Reshaping an antibody against NEDD8

The starting design was an antibody Fv whose heavy-chain loops lay across NEDD8, a small ubiquitin-like protein, with the light chain at the edge of the interface. The structures and outcomes described here were computed, and no affinity was measured.

NEDD8 target: ILVYLKTTLTGKEIEIDIEPTDKVERIKERVEEKEGIPPQQQRLIYSGKQMNDEKTAADYKILGGSVLHLVLALRGGDGLRQ

Starting design: VH: QVQLQESGPGLVKPSETLSLTCTVSGGSISSDIYSWGWIRQPPGKGLEWIGSIYYFGYAYYNPSLKSRVTISVDTSKNQFSLKMNSMTAADTAVYYCARLRIYLDPRTGRAVGYYFDYWGQGTLVTVSS VL: QSALTQPPSVSGAPGQRVAISCTGSSANLGRGNAVHWYQQLPRTAPKLLIYGNSNRPSGVPDRFSGSQSGTSASLVITGLQPEDEADYFCQSADNITDALVFGTGTKVTVL

Backbone model:
């Protein structure tokens, strides 16, 4: 299924092809492949909540056409967390 | 030009909840690249960041205040709000709302901070019986 | 919460140069986080003066300049003018306290 990721860096929208069974950590790996951002610096937001790496896209009820937001953790360490 | 304006009560009793609203005009609160934040300044003292929110509902907070602070957004009214529980005299301050932008290191492209590019005029909140 | 340290005050005559230091730590400036500066005129809100160590927003005169090295940053005002009399705050992100942090503030007095 295709989902759209909006970044808080530039407002850029990118397409990501995922499976409902994909864990969030896998989705972050696909973002890295496209944008070069290490998963450790990524915070993926859906429905106003930060997504947990161990949950799946299906756990968040993500469907084709869903929009995710990317918020970056600050350089080094944990950065600004929820 | 974007403008921010704080509104809410100027006087709060000890132990009660402060509720403030910031109205954004001259631009949309629904921006992917800006977040919206609250900062306070006790009289004659320095500045303290309270927390910030993106229009899509993701909030992030100063950990020293997080247990009693909630920030929310109402995109239909172009507003965001602050609630702070259990107010004490130490919370007496001018409260500002502001717009934030992430700063990227131009050499590496990494996120290396947030800055506050537009500020409201501030509203004094006094905590007194 | 860790603060960025600034001198409480500096002063200069009109036309002179003043410098304001901002001293951080490995948790903030020493980690490579950027420093930003705000001018707060008496009884007004802060206004962004410098962002990303050295960038001036539109409308800020070029007599204001910023730099950052190691754990320290500096704001320099050349050609000091009476309207520059204000409080100045540096600001950065701190990765140990997980907060945006402001400096202790510096009052600039024009003699």
């Amino acid at each position: 299924i295709l989902v759209y990721l909006k970044t808080t860096l530039t407002g850029k929208e990118i397409e990501i092809d995922i499976e409902p069974t994909d864990k969030v950590e896998r989705i972050k790996e696909r973002v890295e492949e496209k944008e070069g951002i290490p998963p450790q610096q990524q915070r993926l937001i859906y429905s106003g909540k930060q997504m947990n790496d161990e949950k799946t896209a299906a756990d968040y009820k993500i469907l084709g056409g869903s929009v995710l937001h990317l918020v970056l953790a600050l350089r080094g360490g944990d950065g600004l967390r929820q | 030009q974007v403008q921010l304006q704080e509104s809410g009560p100027g006087l709060v009793k000890p132990s009660e909840t402060l509720s403030l609203t910031c109205t954004v005009s001259g631009g949309s609160i629904s921006s992917d690249i800006y977040s919206w934040g609250w900062i306070r300044q006790p009289p004659g003292k320095g500045l303290e960041w309270i927390g910030s929110i993106y229009y899509f509902g993701y909030a992030y907070y100063n950990p020293s205040l997080k247990s009693r602070v909630t920030i929310s957004v109402d995109t239909s009214k172009n507003q965001f709000s602050l609630k702070m529980n259990s107010m004490t005299a130490a919370d007496t301050a001018v409260y500002y709302c502001a717009r934030l932008r992430i700063y990227l290191d131009p050499r590496t492209g990494r996120a290396v901070g947030y800055y506050f590019d537009y500020w409201g005029q501030g509203t004094l909140v006094t905590v007194s019986s | 919460q860790s603060a960025l340290t600034q001198p409480p005050s500096v002063s200069g005559a009109p036309g002179q140069r003043v410098a304001i230091s901002c001293t951080g730590s490995s948790a903030n400036l020493g980690r490579g986080n950027a420093v930003h500066w705000y001018q707060q005129l008496p009884r007004t809100a802060p206004k962004l003066l410098i962002y990303g160590n050295s960038n001036r927003p539109s409308g800020v005169p070029d007599r204001f300049s910023g730099s950052q090295s190691g754990t320290s940053a500096s704001l320099v005002i050349t050609g000091l003018q009476p309207e520059d009399e204000a409080d100045y705050f540096c600001q950065s992100a701190d990765n140990i306290t997980d907060a945006l942090v402001f400096g202790t503030g510096t009052k600039v007095t024009v003699l």

Heavy- and light-chain residues carry the prefixes H: and L:, and target residues have none. Numbering runs sequentially along each chain rather than following an antibody scheme.

The aromatic side chains of CDR-H2 covered the target's strand residues I45, H69 and V71 and the neighboring T8. CDR-H3 reached both the L9 loop and the stretch from L72 to R75, while CDR-L3 rested on L80. Each candidate was compared with the working design, the best one found up to that point.

The first candidate was H:Y58F + H:Y114E. H:Y58, in CDR-H2, hydrogen-bonded to R43 and lay against I45 and V71; H:Y114, in CDR-H3, covered L74 and L80. The candidate scored below the starting design. Phenylalanine kept the packing but had no hydroxyl for R43, and glutamate, a poor partner for leucines, found no lasting contact. Either loss could have mattered.

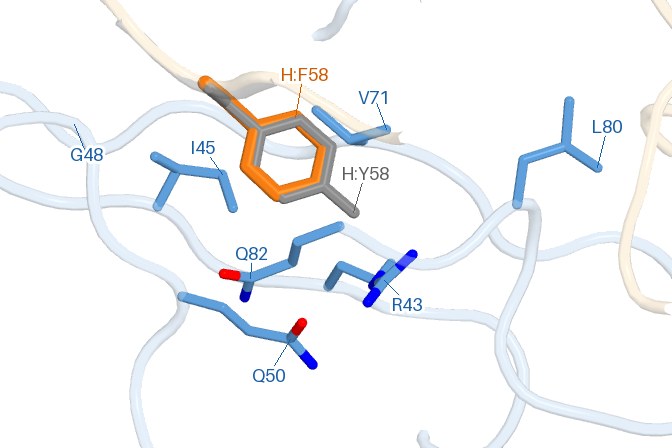
H:Y58F near R43, I45 and V71, with the old side chain in gray, the new one in orange and target residues in blue. Here and below, any dashes link polar atoms that lie close in one sampled model; the description keeps to bonds found in a majority of the models.

Next came H:D32Y + H:L104F, replacing a CDR-H1 aspartate against K6 and a CDR-H3 leucine against L9. The modelled interaction got weaker. H:Y32 hydrogen-bonded to K6 and reached G11, and H:F104 added L72, although H:Y55 lost its bond to H69. These mostly richer contacts did not explain the decline.

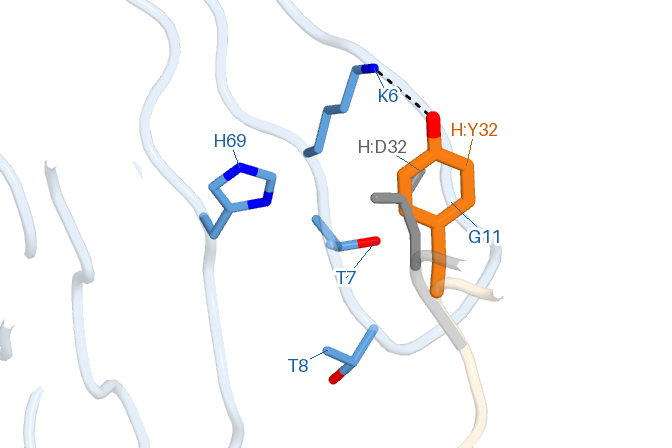
H:D32Y beside K6, T8 and G11.

H:Y58R + H:V112T changed the tyrosine bonded to R43 and a CDR-H3 valine resting on R75. This was a far poorer predicted binder, and the model could not place it reliably. An arginine facing R43 may have been repelled, though the threonine's share was unknown.

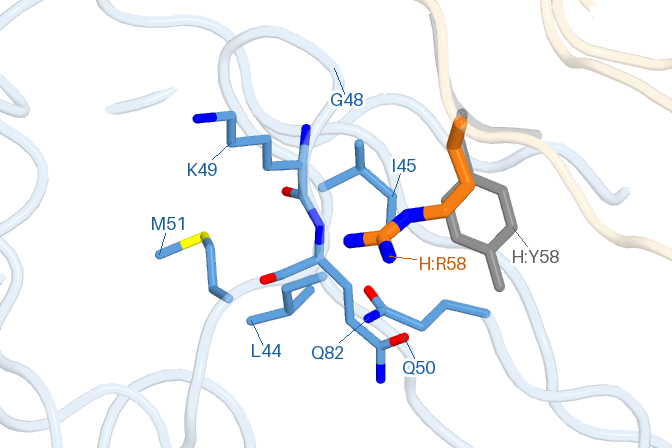
H:Y58R laid onto the working design's pose, near I45, G48 and Q50.

In H:D32S + H:Y60R + L:R31I, the outgoing residues were the aspartate on K6, a CDR-H2 tyrosine on L80 and a CDR-L1 arginine grazing R75 and G77. The candidate scored above the starting design and became the working design. Serine and isoleucine made only light contacts, and H:R60 sat near the like-charged R43, but L:D98 now formed a salt bridge with R43. That bridge, or the removal of positive charge near R75, may have helped; no single swap could be credited.

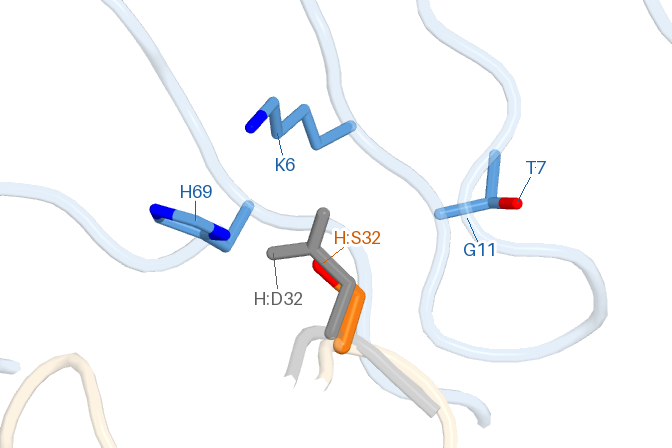
H:D32S beside K6, T7 and G11.

H:Y114L + L:N33S altered the tyrosine on L74 and a CDR-L1 asparagine with no stable contact. Together they were expected to hurt. Leucine still met L74 and serine stayed out of contact, but H:A111 slipped off L74, suggesting that the smaller side chain supported the loop less well.

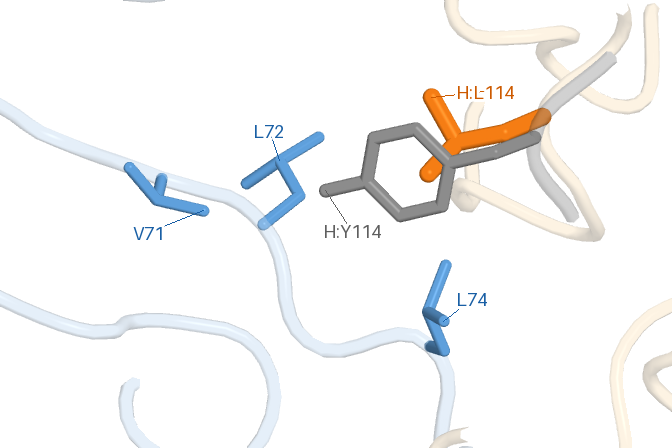
H:Y114L with V71, L72 and L74.

Then came H:Y54F + H:G113D. The CDR-H2 tyrosine lay on T8 and V71, and the CDR-H3 glycine just brushed L74. Predicted binding weakened. Both replacements kept those contacts, yet H:A111 lost L74 and its backbone bond to R75, and H:R101 lost its bond to the L9 backbone. Glycine permits backbone shapes that aspartate resists, so the loop may have been distorted.

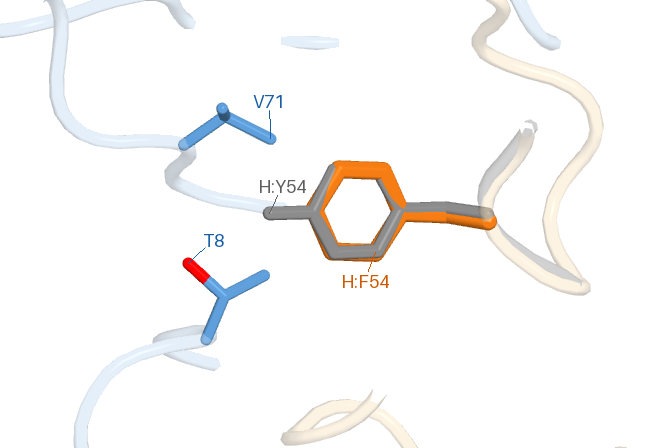
H:Y54F against T8 and V71.

H:Y54N + H:R101L + L:N95W replaced that same tyrosine, the CDR-H3 arginine bonded to the L9 backbone, and a CDR-L3 asparagine skimming L74 and R75. The candidate scored far below the working design, with no dependable pose. Losing a ring, losing a hydrogen-bond donor and adding bulk were all plausible causes.

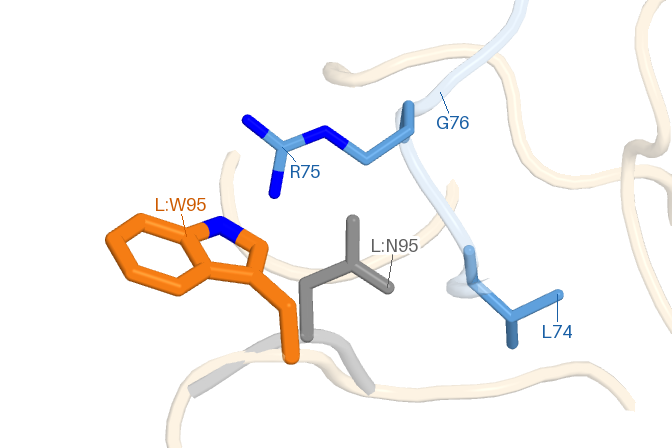
L:N95W laid onto the working design's pose, near L74, R75 and G76.

H:Y54F + L:N95S revisited the tyrosine on T8 and V71 and the asparagine near L74 and R75. This was a better predicted binder, and both swaps were carried forward. Phenylalanine preserved the packing, serine lightly touched L74, and H:R110 settled against Q41. The H:R101 bond vanished here too, so its loss alone was unlikely to explain the earlier H:Y54F candidate's decline; the partner swap probably made the difference.

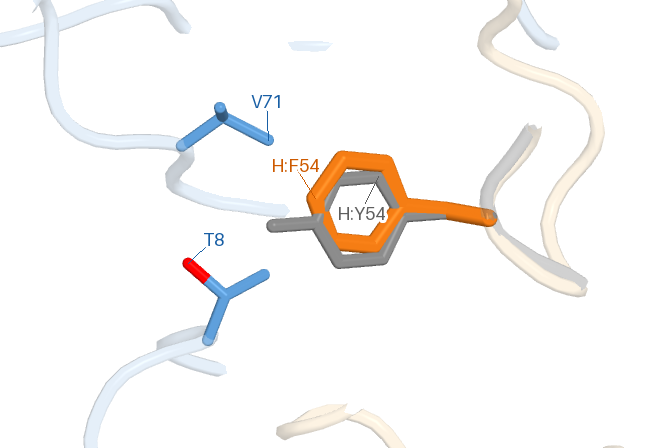
H:Y54F with T8 and V71.

Before H:Y55A + H:R60Y + H:R110Y, the CDR-H2 tyrosine leaned on H69, H:R60 sat near R43, and H:R110 in CDR-H3 hydrogen-bonded to Q41 and lay along R75. The modelled interaction got weaker. H:A55 and H:Y60 made no steady contacts, and H:Y110 kept the packing without the hydrogen bond. Those losses apparently outweighed any relief from separating like charges.

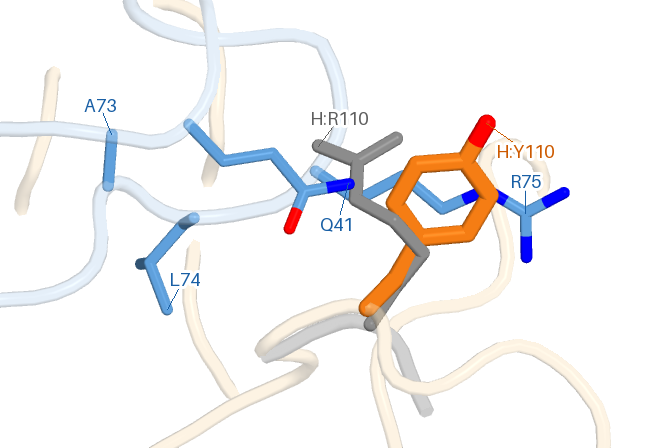
H:R110Y beside Q41 and R75.

H:I102P + H:A111I lay entirely within CDR-H3. The isoleucine touched L9 and L72; the alanine touched L72 and L74 and bonded backbone to backbone with R75. The pair was expected to help and joined the working design. Proline kept L9 and H:I111 kept the backbone bond, while packing on L72 and L74 thinned, including that of H:Y114. New hydrogen bonds tied H:S32 to the L9 backbone and H:R110 to the A73 backbone. Both new side chains restrict backbone motion, so they may have steadied a favorable loop shape.

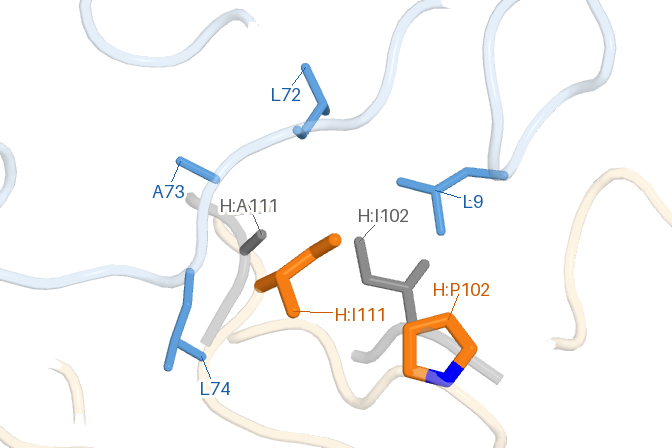
H:A111I and H:I102P with L9, L72, A73 and L74.

H:Y58D + H:G113H changed the tyrosine on I45 and V71, now bonded to both R43 and Q50, and the glycine near L74. It scored far below the working design and yielded no trustworthy pose. Aspartate might seem to suit R43, but it was probably too short and polar to replace the ring, and histidine may have crowded CDR-H3.

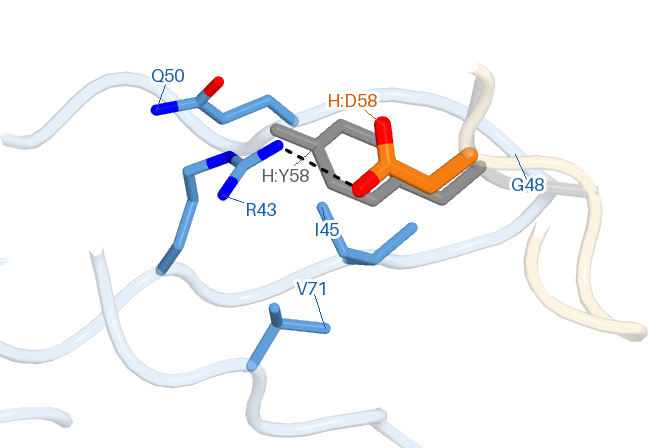
H:Y58D near R43, I45, Q50 and V71.

With H:I111V + L:N33Y, the swaps fell on the isoleucine whose backbone held R75 and an asparagine now grazing L74 and R75. The result was a poorer predicted binder. Valine packed on L72 and L74, and tyrosine met L74 and bonded to the R75 backbone. However, the H:D105 salt bridge to R75, the L:S95 bond to its backbone and the L:A93 contact with L74 all disappeared. The new contacts seemed to displace more useful ones.

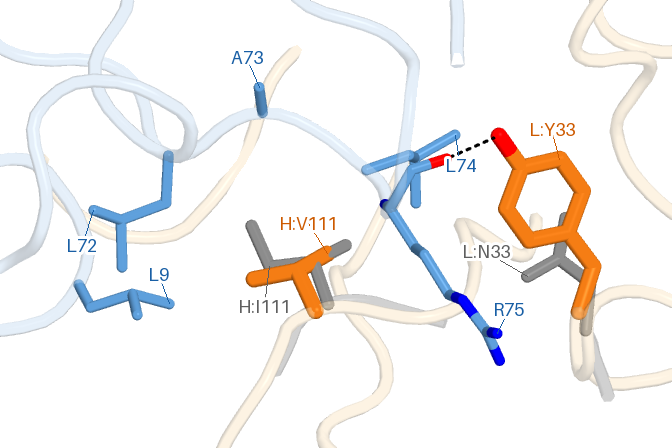
H:I111V and L:N33Y around L72, L74 and R75.

H:R110I + H:Y114R replaced the arginine spanning Q41, R75 and the A73 backbone, and a tyrosine that by now only brushed L72. The modelled interaction got much weaker. Isoleucine retained only R75, and the new arginine skimmed V71 and L72. The H:D105 salt bridge, H:V112 on R75 and L:A93 on L74 were also lost, suggesting a general loosening around this stretch.

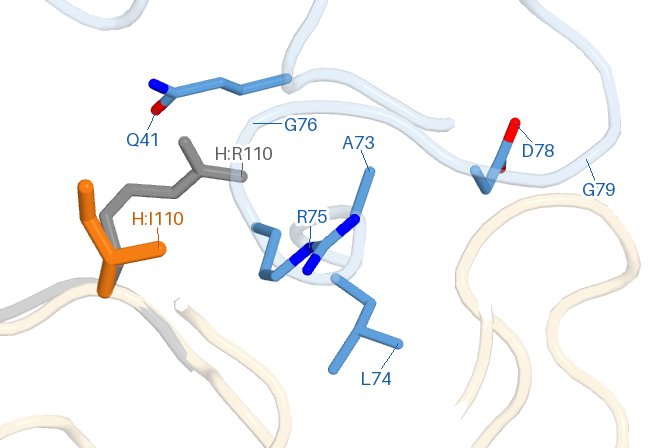
H:R110I near Q41, A73 and R75.

In H:Y58Q + L:S95T, the tyrosine bridged R43 and Q50, while the serine bonded to the R75 backbone and touched G76. The swaps were expected to hurt badly, and the pose was too uncertain to read. Glutamine can hydrogen-bond but offers no flat ring to I45 and V71; threonine's extra methyl may also have fitted poorly.

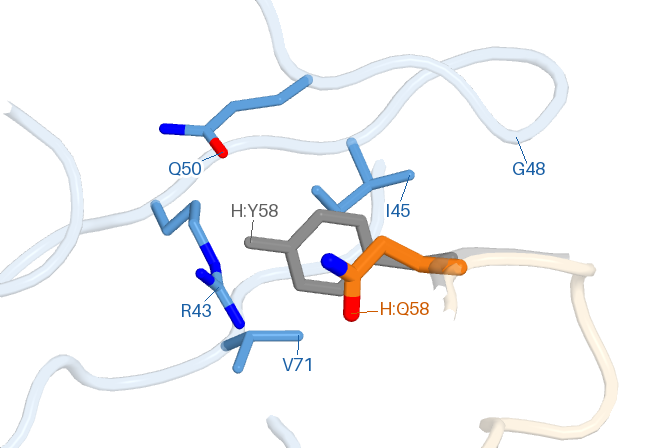
H:Y58Q near R43, I45, Q50 and V71.

H:F54Y + H:Y55F moved a hydroxyl between neighboring rings, one on T8 and V71, the other barely reaching K6 and H69. The candidate scored about level with the working design, which was retained. H:Y54 packed as before and H:F55 still grazed H69, though H:S32 lost a bond to L9. Neither hydroxyl appeared decisive.

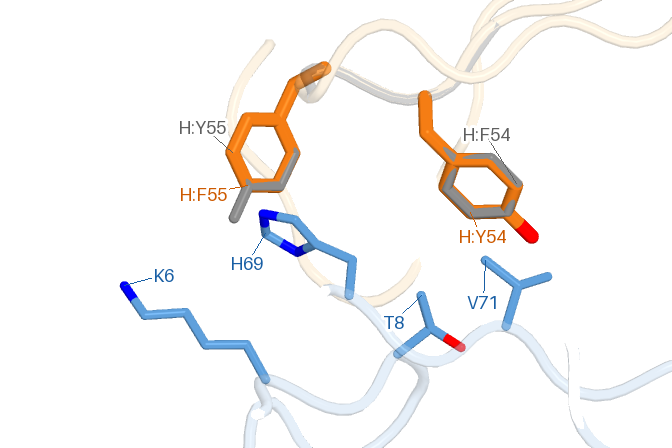
H:F54Y and H:Y55F with K6, T8, H69 and V71.

H:Y58S + H:I111M + H:V112F altered the tyrosine over I45 and V71 and the adjacent CDR-H3 residues holding R75. It was a much poorer predicted binder, without a reliable placement. Serine supplied a hydroxyl but lacked tyrosine's reach and surface, and the bulkier loop residues may have compounded the problem.

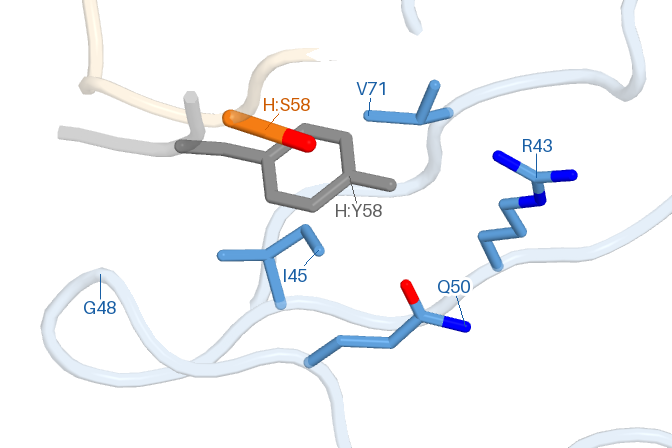
H:Y58S near R43, I45, Q50 and V71.

H:F54L + H:R110P exchanged the ring on T8 and V71 and the arginine contacting Q41, A73 and R75. Predicted binding fell. Leucine kept V71 but lost T8, and proline scarcely reached Q41 or R75, with no bond to A73. Both side chains were probably too small for the gaps they inherited.

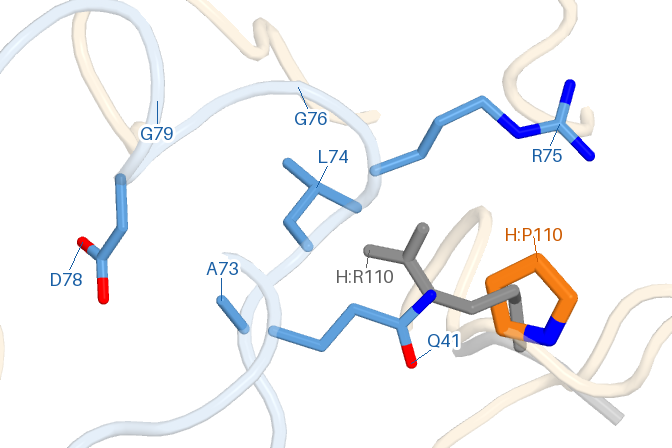
H:R110P near Q41, A73 and R75.

H:F56L + H:D105Y + L:A93E changed the CDR-H2 ring nestled among T8, I45, H69 and V71, the CDR-H3 aspartate paired with R75, and a CDR-L3 alanine against L74. The candidate scored far below the working design, and no convincing pose emerged. It shrank a central contact, removed a salt bridge and introduced charge beside a leucine, any of which could have been costly.

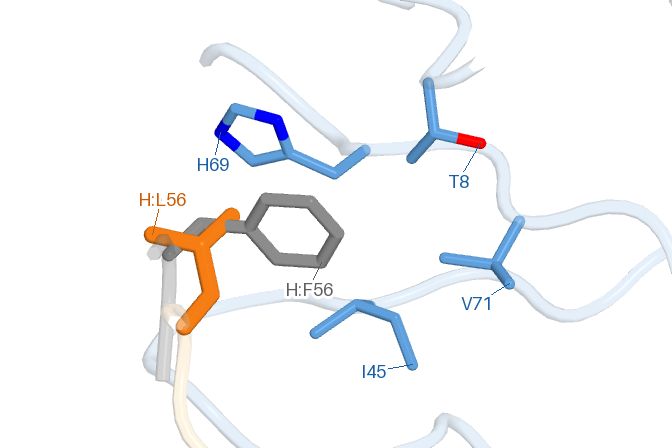
H:F56L among T8, I45, H69 and V71.

The best design overall therefore carried H:D32S + H:Y54F + H:Y60R + H:I102P + H:A111I + L:R31I + L:N95S. It scored far above the start, and its interface was predicted with confidence.

Final design: VH: QVQLQESGPGLVKPSETLSLTCTVSGGSISSSIYSWGWIRQPPGKGLEWIGSIFYFGYARYNPSLKSRVTISVDTSKNQFSLKMNSMTAADTAVYYCARLRPYLDPRTGRIVGYYFDYWGQGTLVTVSS VL: QSALTQPPSVSGAPGQRVAISCTGSSANLGIGNAVHWYQQLPRTAPKLLIYGNSNRPSGVPDRFSGSQSGTSASLVITGLQPEDEADYFCQSADSITDALVFGTGTKVTVL

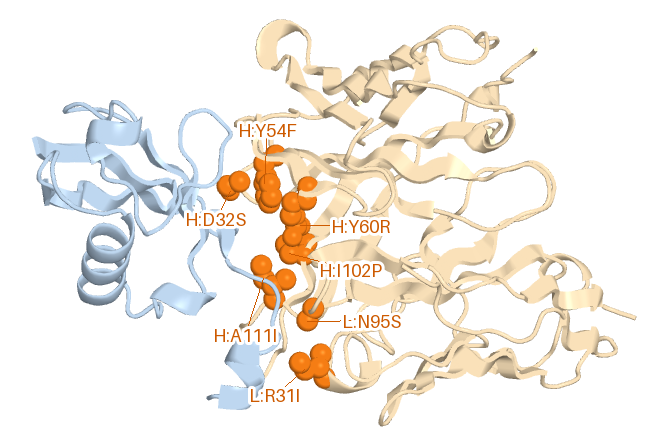
The final complex, with NEDD8 in pale blue, the antibody in pale orange and side chains that differ from the start as orange spheres.

Because the swaps always came in groups, the lessons about individual positions remained inferences. The predictions favored aromatic cover over T8, I45, H69 and V71: phenylalanine or tyrosine at H:54, phenylalanine at H:56, and tyrosine at H:58, whose hydroxyl also reached R43 and Q50. Every candidate that replaced H:Y58 scored lower, and far lower when the ring was gone.

Around that patch, the predictions favored acidic partners for the target's arginines, L:D98 for R43 and H:D105 for R75, and a long hydrogen-bond donor, H:R110, spanning Q41 and the A73 backbone. Small serines at H:32 and L:95 suited the exposed backbone of L9 and R75. Nonpolar H:P102 and H:L104 covered L9, H:I111 and H:V112 held R75, and L:A93 met L74. The changes to avoid, by these predictions, were shrinking the central rings, replacing H:G113 or H:Y114, placing charge beside L74, and adding bulk at the expense of the bonds around R75.